# Tuning a nanobody against a STAS/SEC14 domain-containing protein

A loop glutamate, just after a proline, marks the site studied here on a STAS/SEC14 domain-containing protein from Aureispira sp. Nearby, a helix mixes charged and hydrophobic side chains. All structures and effects on binding are computed estimates, and none has been measured.

Target: MERKTKELLFILHPESIVETKVREGITELTLGELDNVTNAVNEIYDSNDEPKASLVIAPPFYLRKEVIKAYSTNNKMRYIALAIVANSFAARLVSGTLLGVRNRVALLQNKKATPSKVFADKEKAIEWLLLELKKVRK

Starting nanobody: QVQLVESGGGLVQAGGSLRLSCAASGSIDDGLLIGWYRQAPGKQRELVAAITSDGEPYYADSVKGRFTLSRDNAKNTVYLQMNSLKPEDTAVYYCNVLLGRGYWGQGTQVTVSS

Numbering is sequential along each chain. Each candidate makes one change to the parent, the best nanobody so far.

## Leu99Asn

Problem: Is the Leu99Asn candidate predicted to bind less or more avidly than the parent?

Solution: Less avidly. Leu99 in CDR3 rests against target His13, Glu15, Ile17 and Ile126, and its backbone hydrogen-bonds to Glu15. With asparagine, no reliable pose emerges, perhaps because a polar amide suits the two isoleucines poorly.

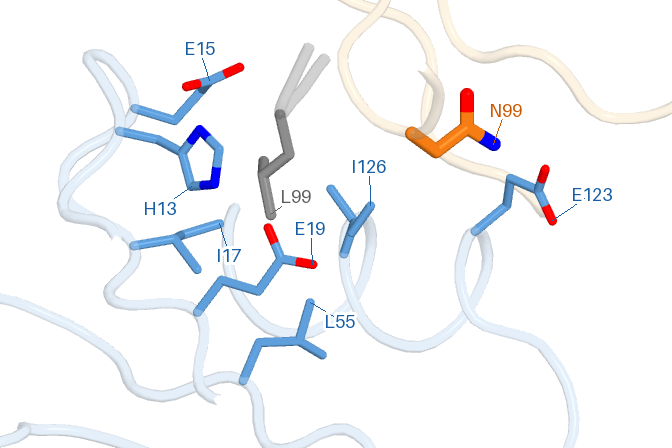
Leu99Asn overlaid on the parent's pose, with the old side chain gray, the new one orange, and target residues including His13, Ile17 and Ile126 blue. Here and below, any dashes link polar atoms that lie close in one sampled model; the description keeps to bonds found in a majority of the models.

## Gly31Arg

Problem: Might Gly31Arg be expected to bind more poorly?

Solution: No; it should bind better, and it becomes the parent. Gly31 in CDR1 only grazes target Glu123, while arginine brushes Asp121 too. Contact remains light, but a positive charge plausibly complements these acids.

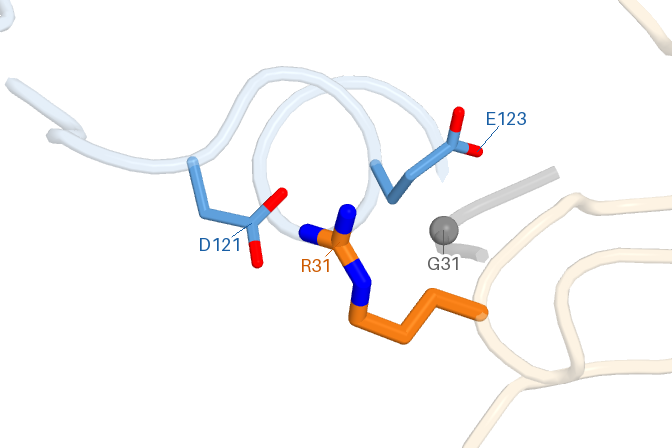
Gly31Arg with target Asp121 and Glu123.

## Arg31Met

Problem: Could Arg31Met boost predicted avidity?

Solution: No, it likely reduces binding sharply. The model no longer places the nanobody with confidence. Methionine is long but neutral, which suggests that charge matters beside target Asp121 and Glu123.

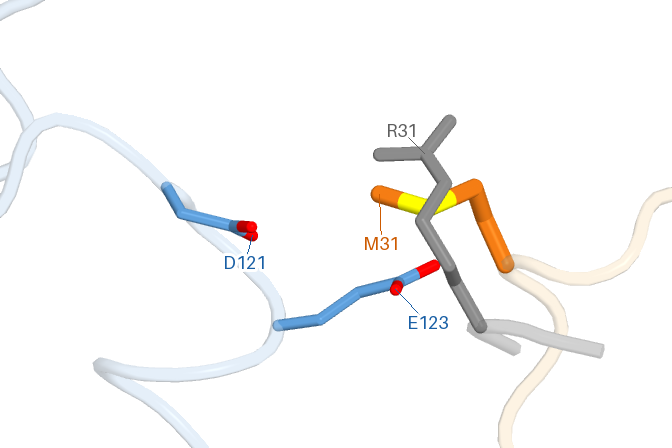
Arg31Met with target Asp121 and Glu123.

## Thr52Asn

Problem: Does the model have Thr52Asn binding less or more avidly?

Solution: More avidly, so the change is kept. Thr52 in CDR2 lies against target Glu127; asparagine adds a hydrogen bond to it and also reaches Glu123. The binder's Arg31 gains a salt bridge to Glu123, and Ser53 gains side-chain and backbone hydrogen bonds there.

This network apparently outweighs the loss of Ser53's backbone bond to Glu127 and of two framework contacts, Tyr37 with target Pro14 and Leu47 with target Glu15.

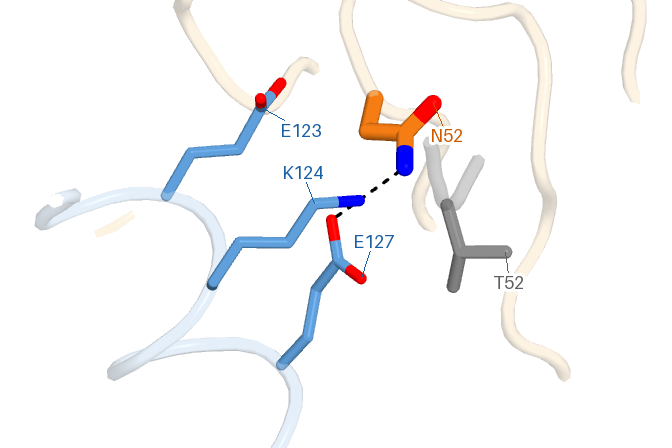
Thr52Asn with target Glu123, Lys124 and Glu127.

## Leu99Phe

Problem: Should we expect poorer binding from Leu99Phe?

Solution: Yes, much poorer binding is expected. No convincing pose remains. Phenylalanine is hydrophobic too, but its ring may not fit leucine's place among target His13, Ile17 and Ile126.

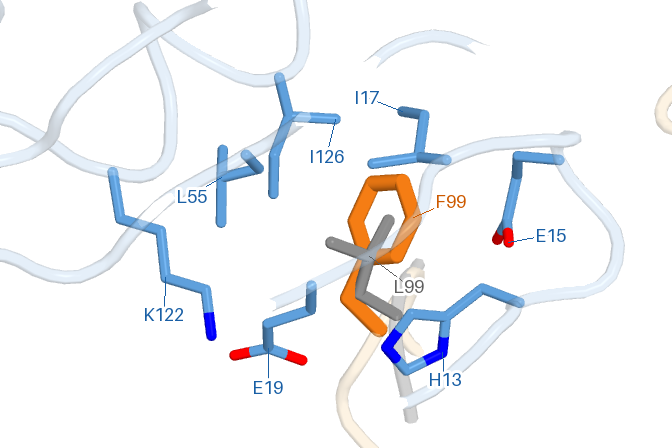
Leu99Phe overlaid on the parent's pose, near target His13, Ile17 and Ile126.

## Tyr58His

Problem: Could Tyr58His raise avidity in the model?

Solution: No, it likely reduces binding. Tyr58 in CDR2 covers target Leu130, Leu131 and Lys134. Histidine instead touches and hydrogen-bonds to Glu127, which seems poor compensation for the lost hydrophobic packing.

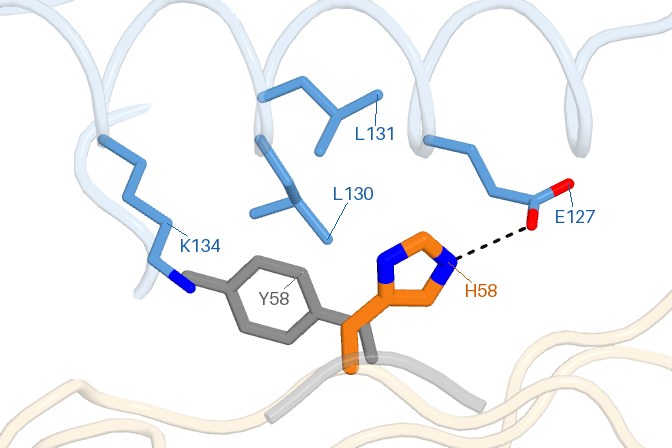
Tyr58His with target Glu127, Leu130, Leu131 and Lys134.

## Arg31Tyr

Problem: Is Arg31Tyr computed to bind less or more avidly?

Solution: Far less avidly. In this parent, Arg31 forms salt bridges with target Asp121 and Glu123. Uncharged tyrosine can form neither, which may be why its pose is uncertain.

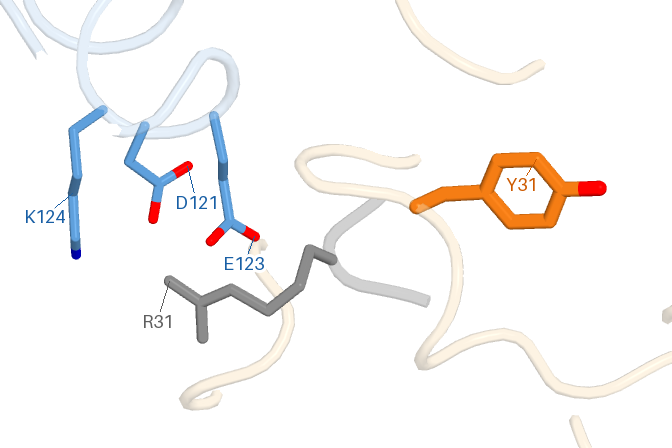
Arg31Tyr overlaid on the parent's pose, near target Asp121, Glu123 and Lys124.

## Glu56Asp

Problem: Might Glu56Asp be expected to weaken binding?

Solution: No; binding should be similar, and the parent stays. Glu56 in CDR2 pairs with target Lys124 but also lies near the like-charged Glu127. The shorter aspartate holds no steady contact, so lost attraction and lost repulsion may cancel. Arg31's bridge to target Glu123 also disappears, without evident net cost.

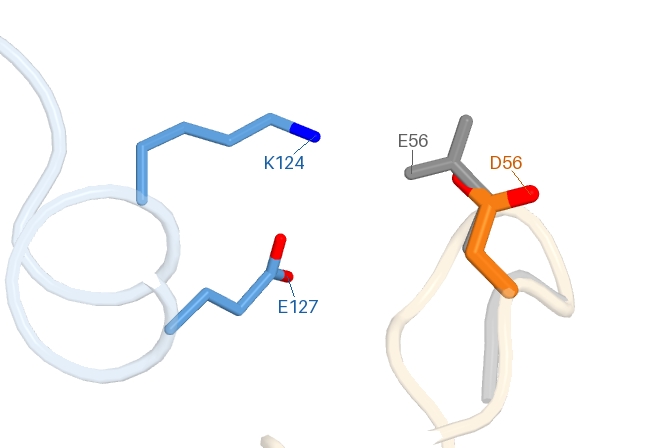
Glu56Asp with target Lys124 and Glu127.

## Ser53Lys

Problem: Could Ser53Lys strengthen modelled binding?

Solution: No, it likely weakens it. Ser53 in CDR2 hydrogen-bonds to target Glu123 through both side chain and backbone, whereas lysine finds no lasting partner. Arg31 loses both salt bridges, and Asn52 leaves Glu123. Framework Tyr37, Gln44 and Leu47 gain contacts with target Pro14, Asn48 and Glu15, respectively, but these apparently cannot replace the network around the small serine.

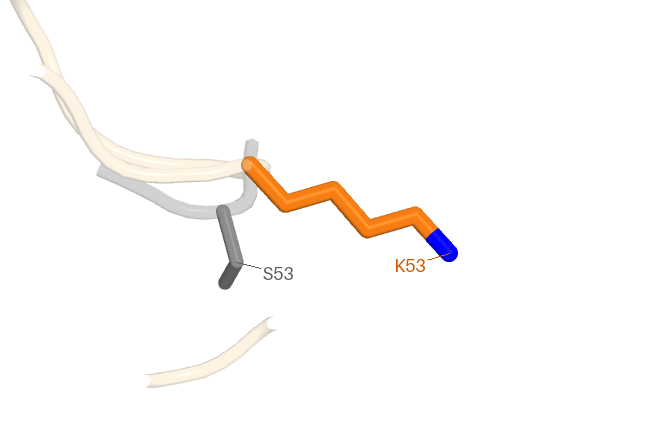
Ser53Lys with the parent laid onto the candidate's pose, and no target residue near enough to draw.

## Asn52Trp

Problem: Is the prediction for Asn52Trp less or more avid binding?

Solution: Much less avid. Tryptophan leans on target Glu127 and Leu130 but gives up asparagine's hydrogen bond and its contact with Glu123. Ser53 loses its bonds to Glu123 too. The bulky ring probably disrupts this polar cluster, at a cost that Leu47's renewed contact with target Glu15 and the easing of Glu56's repulsion do not offset.

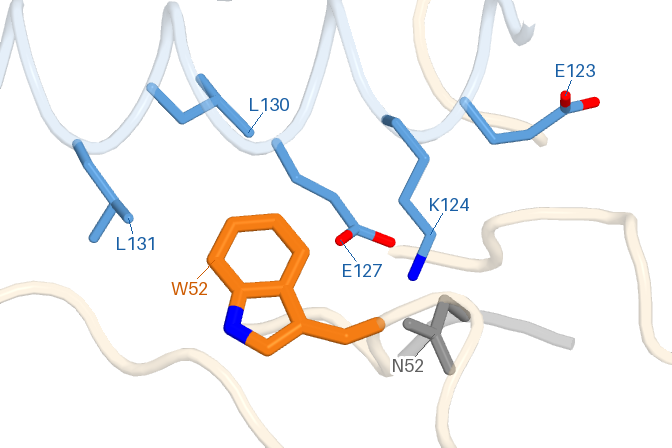
Asn52Trp with target Glu123, Glu127 and Leu130.

## Arg31Ala

Problem: Would Arg31Ala be expected to bind more poorly?

Solution: Yes, far more poorly. Alanine cannot bridge to target Asp121 or Glu123, and no dependable pose is found. Small, long and aromatic neutral replacements all fall short of arginine, pointing to its charge.

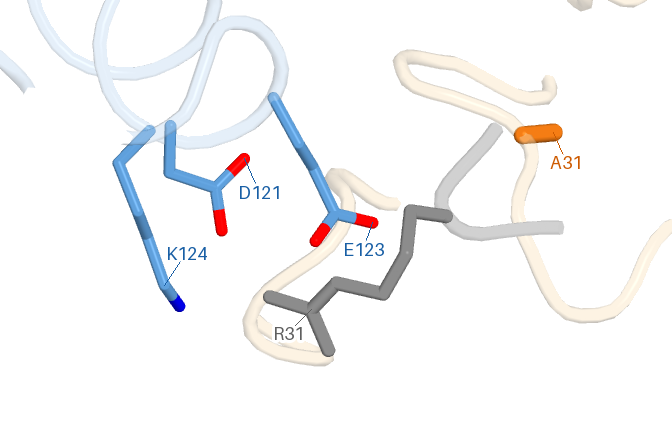
Arg31Ala overlaid on the parent's pose, near target Asp121, Glu123 and Lys124.

## Leu33Tyr

Problem: Could Leu33Tyr improve predicted avidity?

Solution: No, it likely reduces binding greatly. Leu33 in CDR1 nestles against Glu123, Ile126 and Glu127 on the target helix. Tyrosine leaves the placement unresolved, possibly because its ring needs more room.

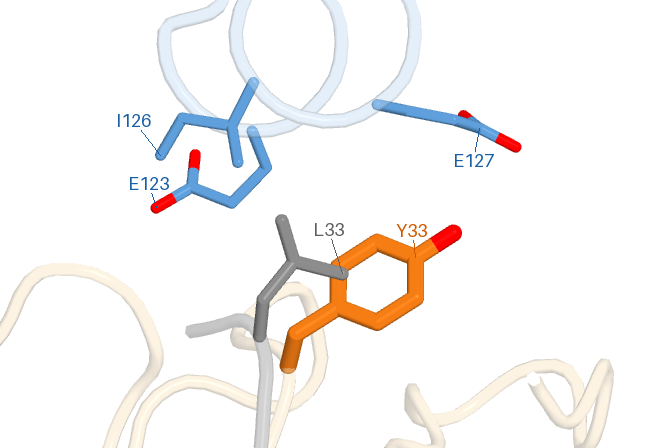
Leu33Tyr with target Glu123, Ile126 and Glu127.

## Leu98Asn

Problem: Should Leu98Asn bind less or more avidly in the model?

Solution: Far less avidly. Leu98 in CDR3 lies against target Glu15, and asparagine yields no trustworthy pose. That contact alone hardly explains the drop; leucine may also support the CDR3 loop's shape.

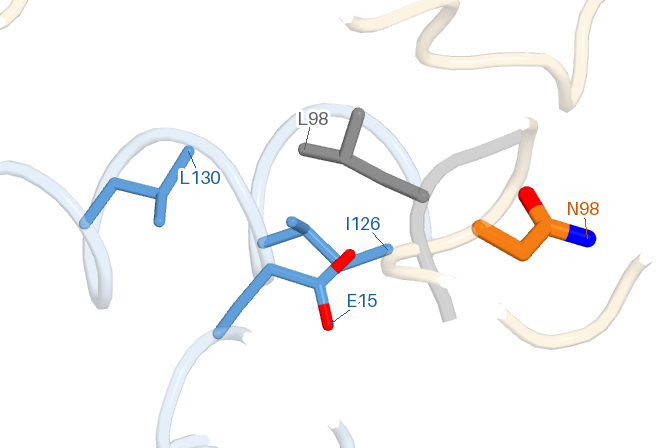
Leu98Asn overlaid on the parent's pose, near target Glu15, Ile126 and Leu130.

## Leu98Tyr

Problem: Might poorer binding be expected of Leu98Tyr?

Solution: Yes, much poorer binding is expected. The pose is again uncertain. Neither an amide nor a large ring replaces leucine beside target Glu15, so both shape and hydrophobicity may count.

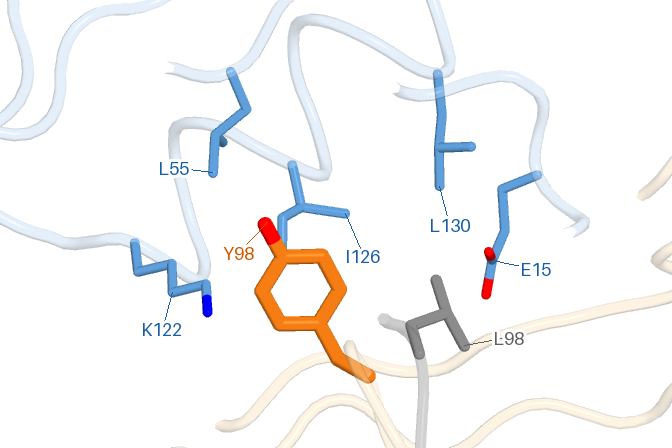
Leu98Tyr overlaid on the parent's pose, near target Glu15, Ile126 and Leu130.

## Leu32Lys

Problem: Could Leu32Lys boost computed avidity?

Solution: Yes, it likely boosts binding, and this candidate becomes the parent. Both side chains at this CDR1 position merely skim target Glu123, while framework Leu47 regains contact with target Glu15. The contacts explain little, though extra positive charge near an acidic surface may help.

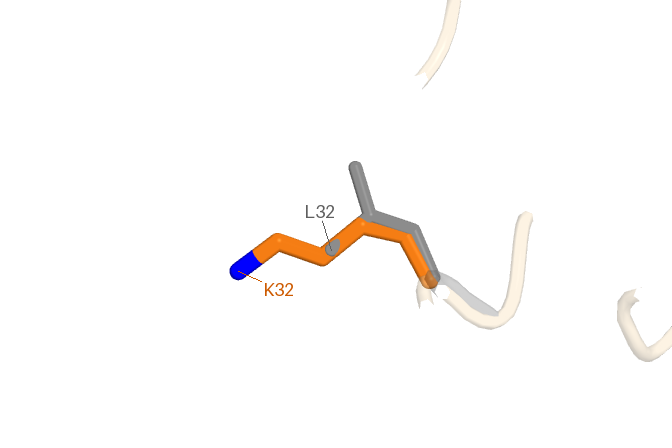
Leu32Lys, with no target residue near enough to draw.

## Leu99Tyr

Problem: Is Leu99Tyr predicted to bind less or more avidly?

Solution: Far less avidly. Leu99 now touches target Glu19 as well as His13, Glu15, Ile17 and Ile126. Like phenylalanine, tyrosine gives no settled pose, suggesting that this spot needs a compact, branched hydrophobe.

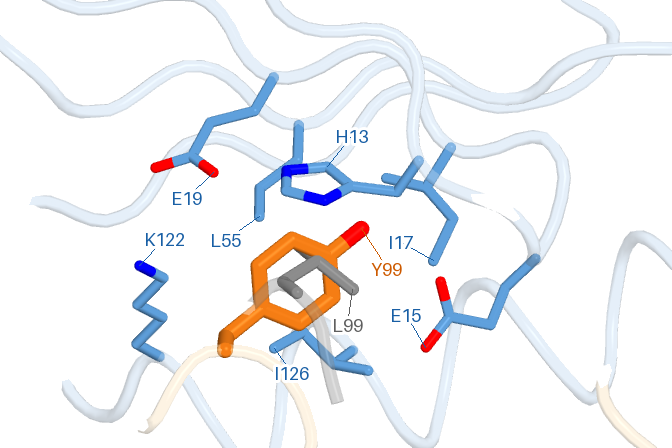
Leu99Tyr with target His13, Ile17, Glu19 and Ile126.

## Ile34Met

Problem: Might Ile34Met be expected to impair binding?

Solution: No; binding should be similar, and the parent is retained. Neither side chain at this CDR1 position keeps contact with the target, consistent with a neutral exchange.

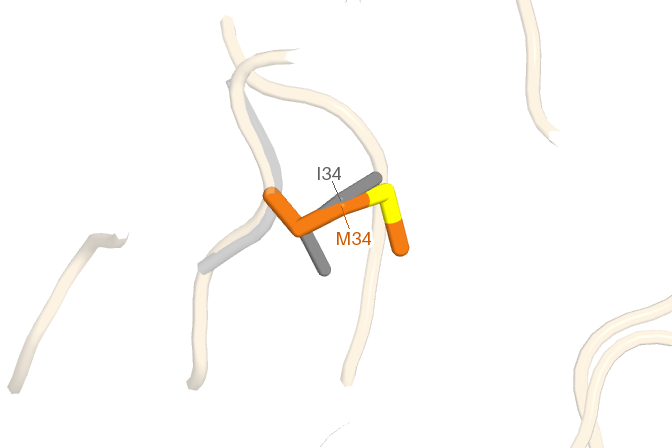
Ile34Met, with no target residue near enough to draw.

## The resulting nanobody

The best design carries Gly31Arg, Leu32Lys and Thr52Asn. It is predicted to bind far better than the starting nanobody, with moderate confidence in the modelled interface.

Final nanobody: QVQLVESGGGLVQAGGSLRLSCAASGSIDDRKLIGWYRQAPGKQRELVAAINSDGEPYYADSVKGRFTLSRDNAKNTVYLQMNSLKPEDTAVYYCNVLLGRGYWGQGTQVTVSS

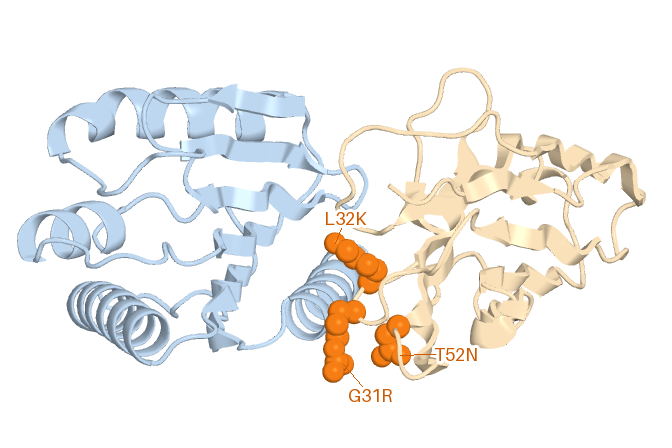
The final complex, with the target pale blue, the binder pale orange and the changed side chains as orange spheres.

## What this target wants

The predictions favor leucine at binder positions 33, 98 and 99. Leu33 and Leu99 share target Ile126, while Leu98 and Leu99 meet Glu15. Tyr58 supplies a broad ring against target Leu130 and Lys134. Framework Tyr37, Leu47, Asp61 and Trp104, along with Arg101 in CDR3, add contacts but are untested.

Facing target Glu123 and Glu127, the predictions favor small hydrogen-bonding side chains, Asn52 and Ser53. They also favor nearby positive charge from Arg31 and Lys32, although neither holds a steady contact in the final model. Binder positions 34 and 56 tolerate the conservative changes tried.

The changes to avoid, by these predictions, are aromatic rings at binder positions 33, 52, 98 and 99, asparagine at 98 or 99, neutral residues at 31, lysine at 53 and histidine at 58.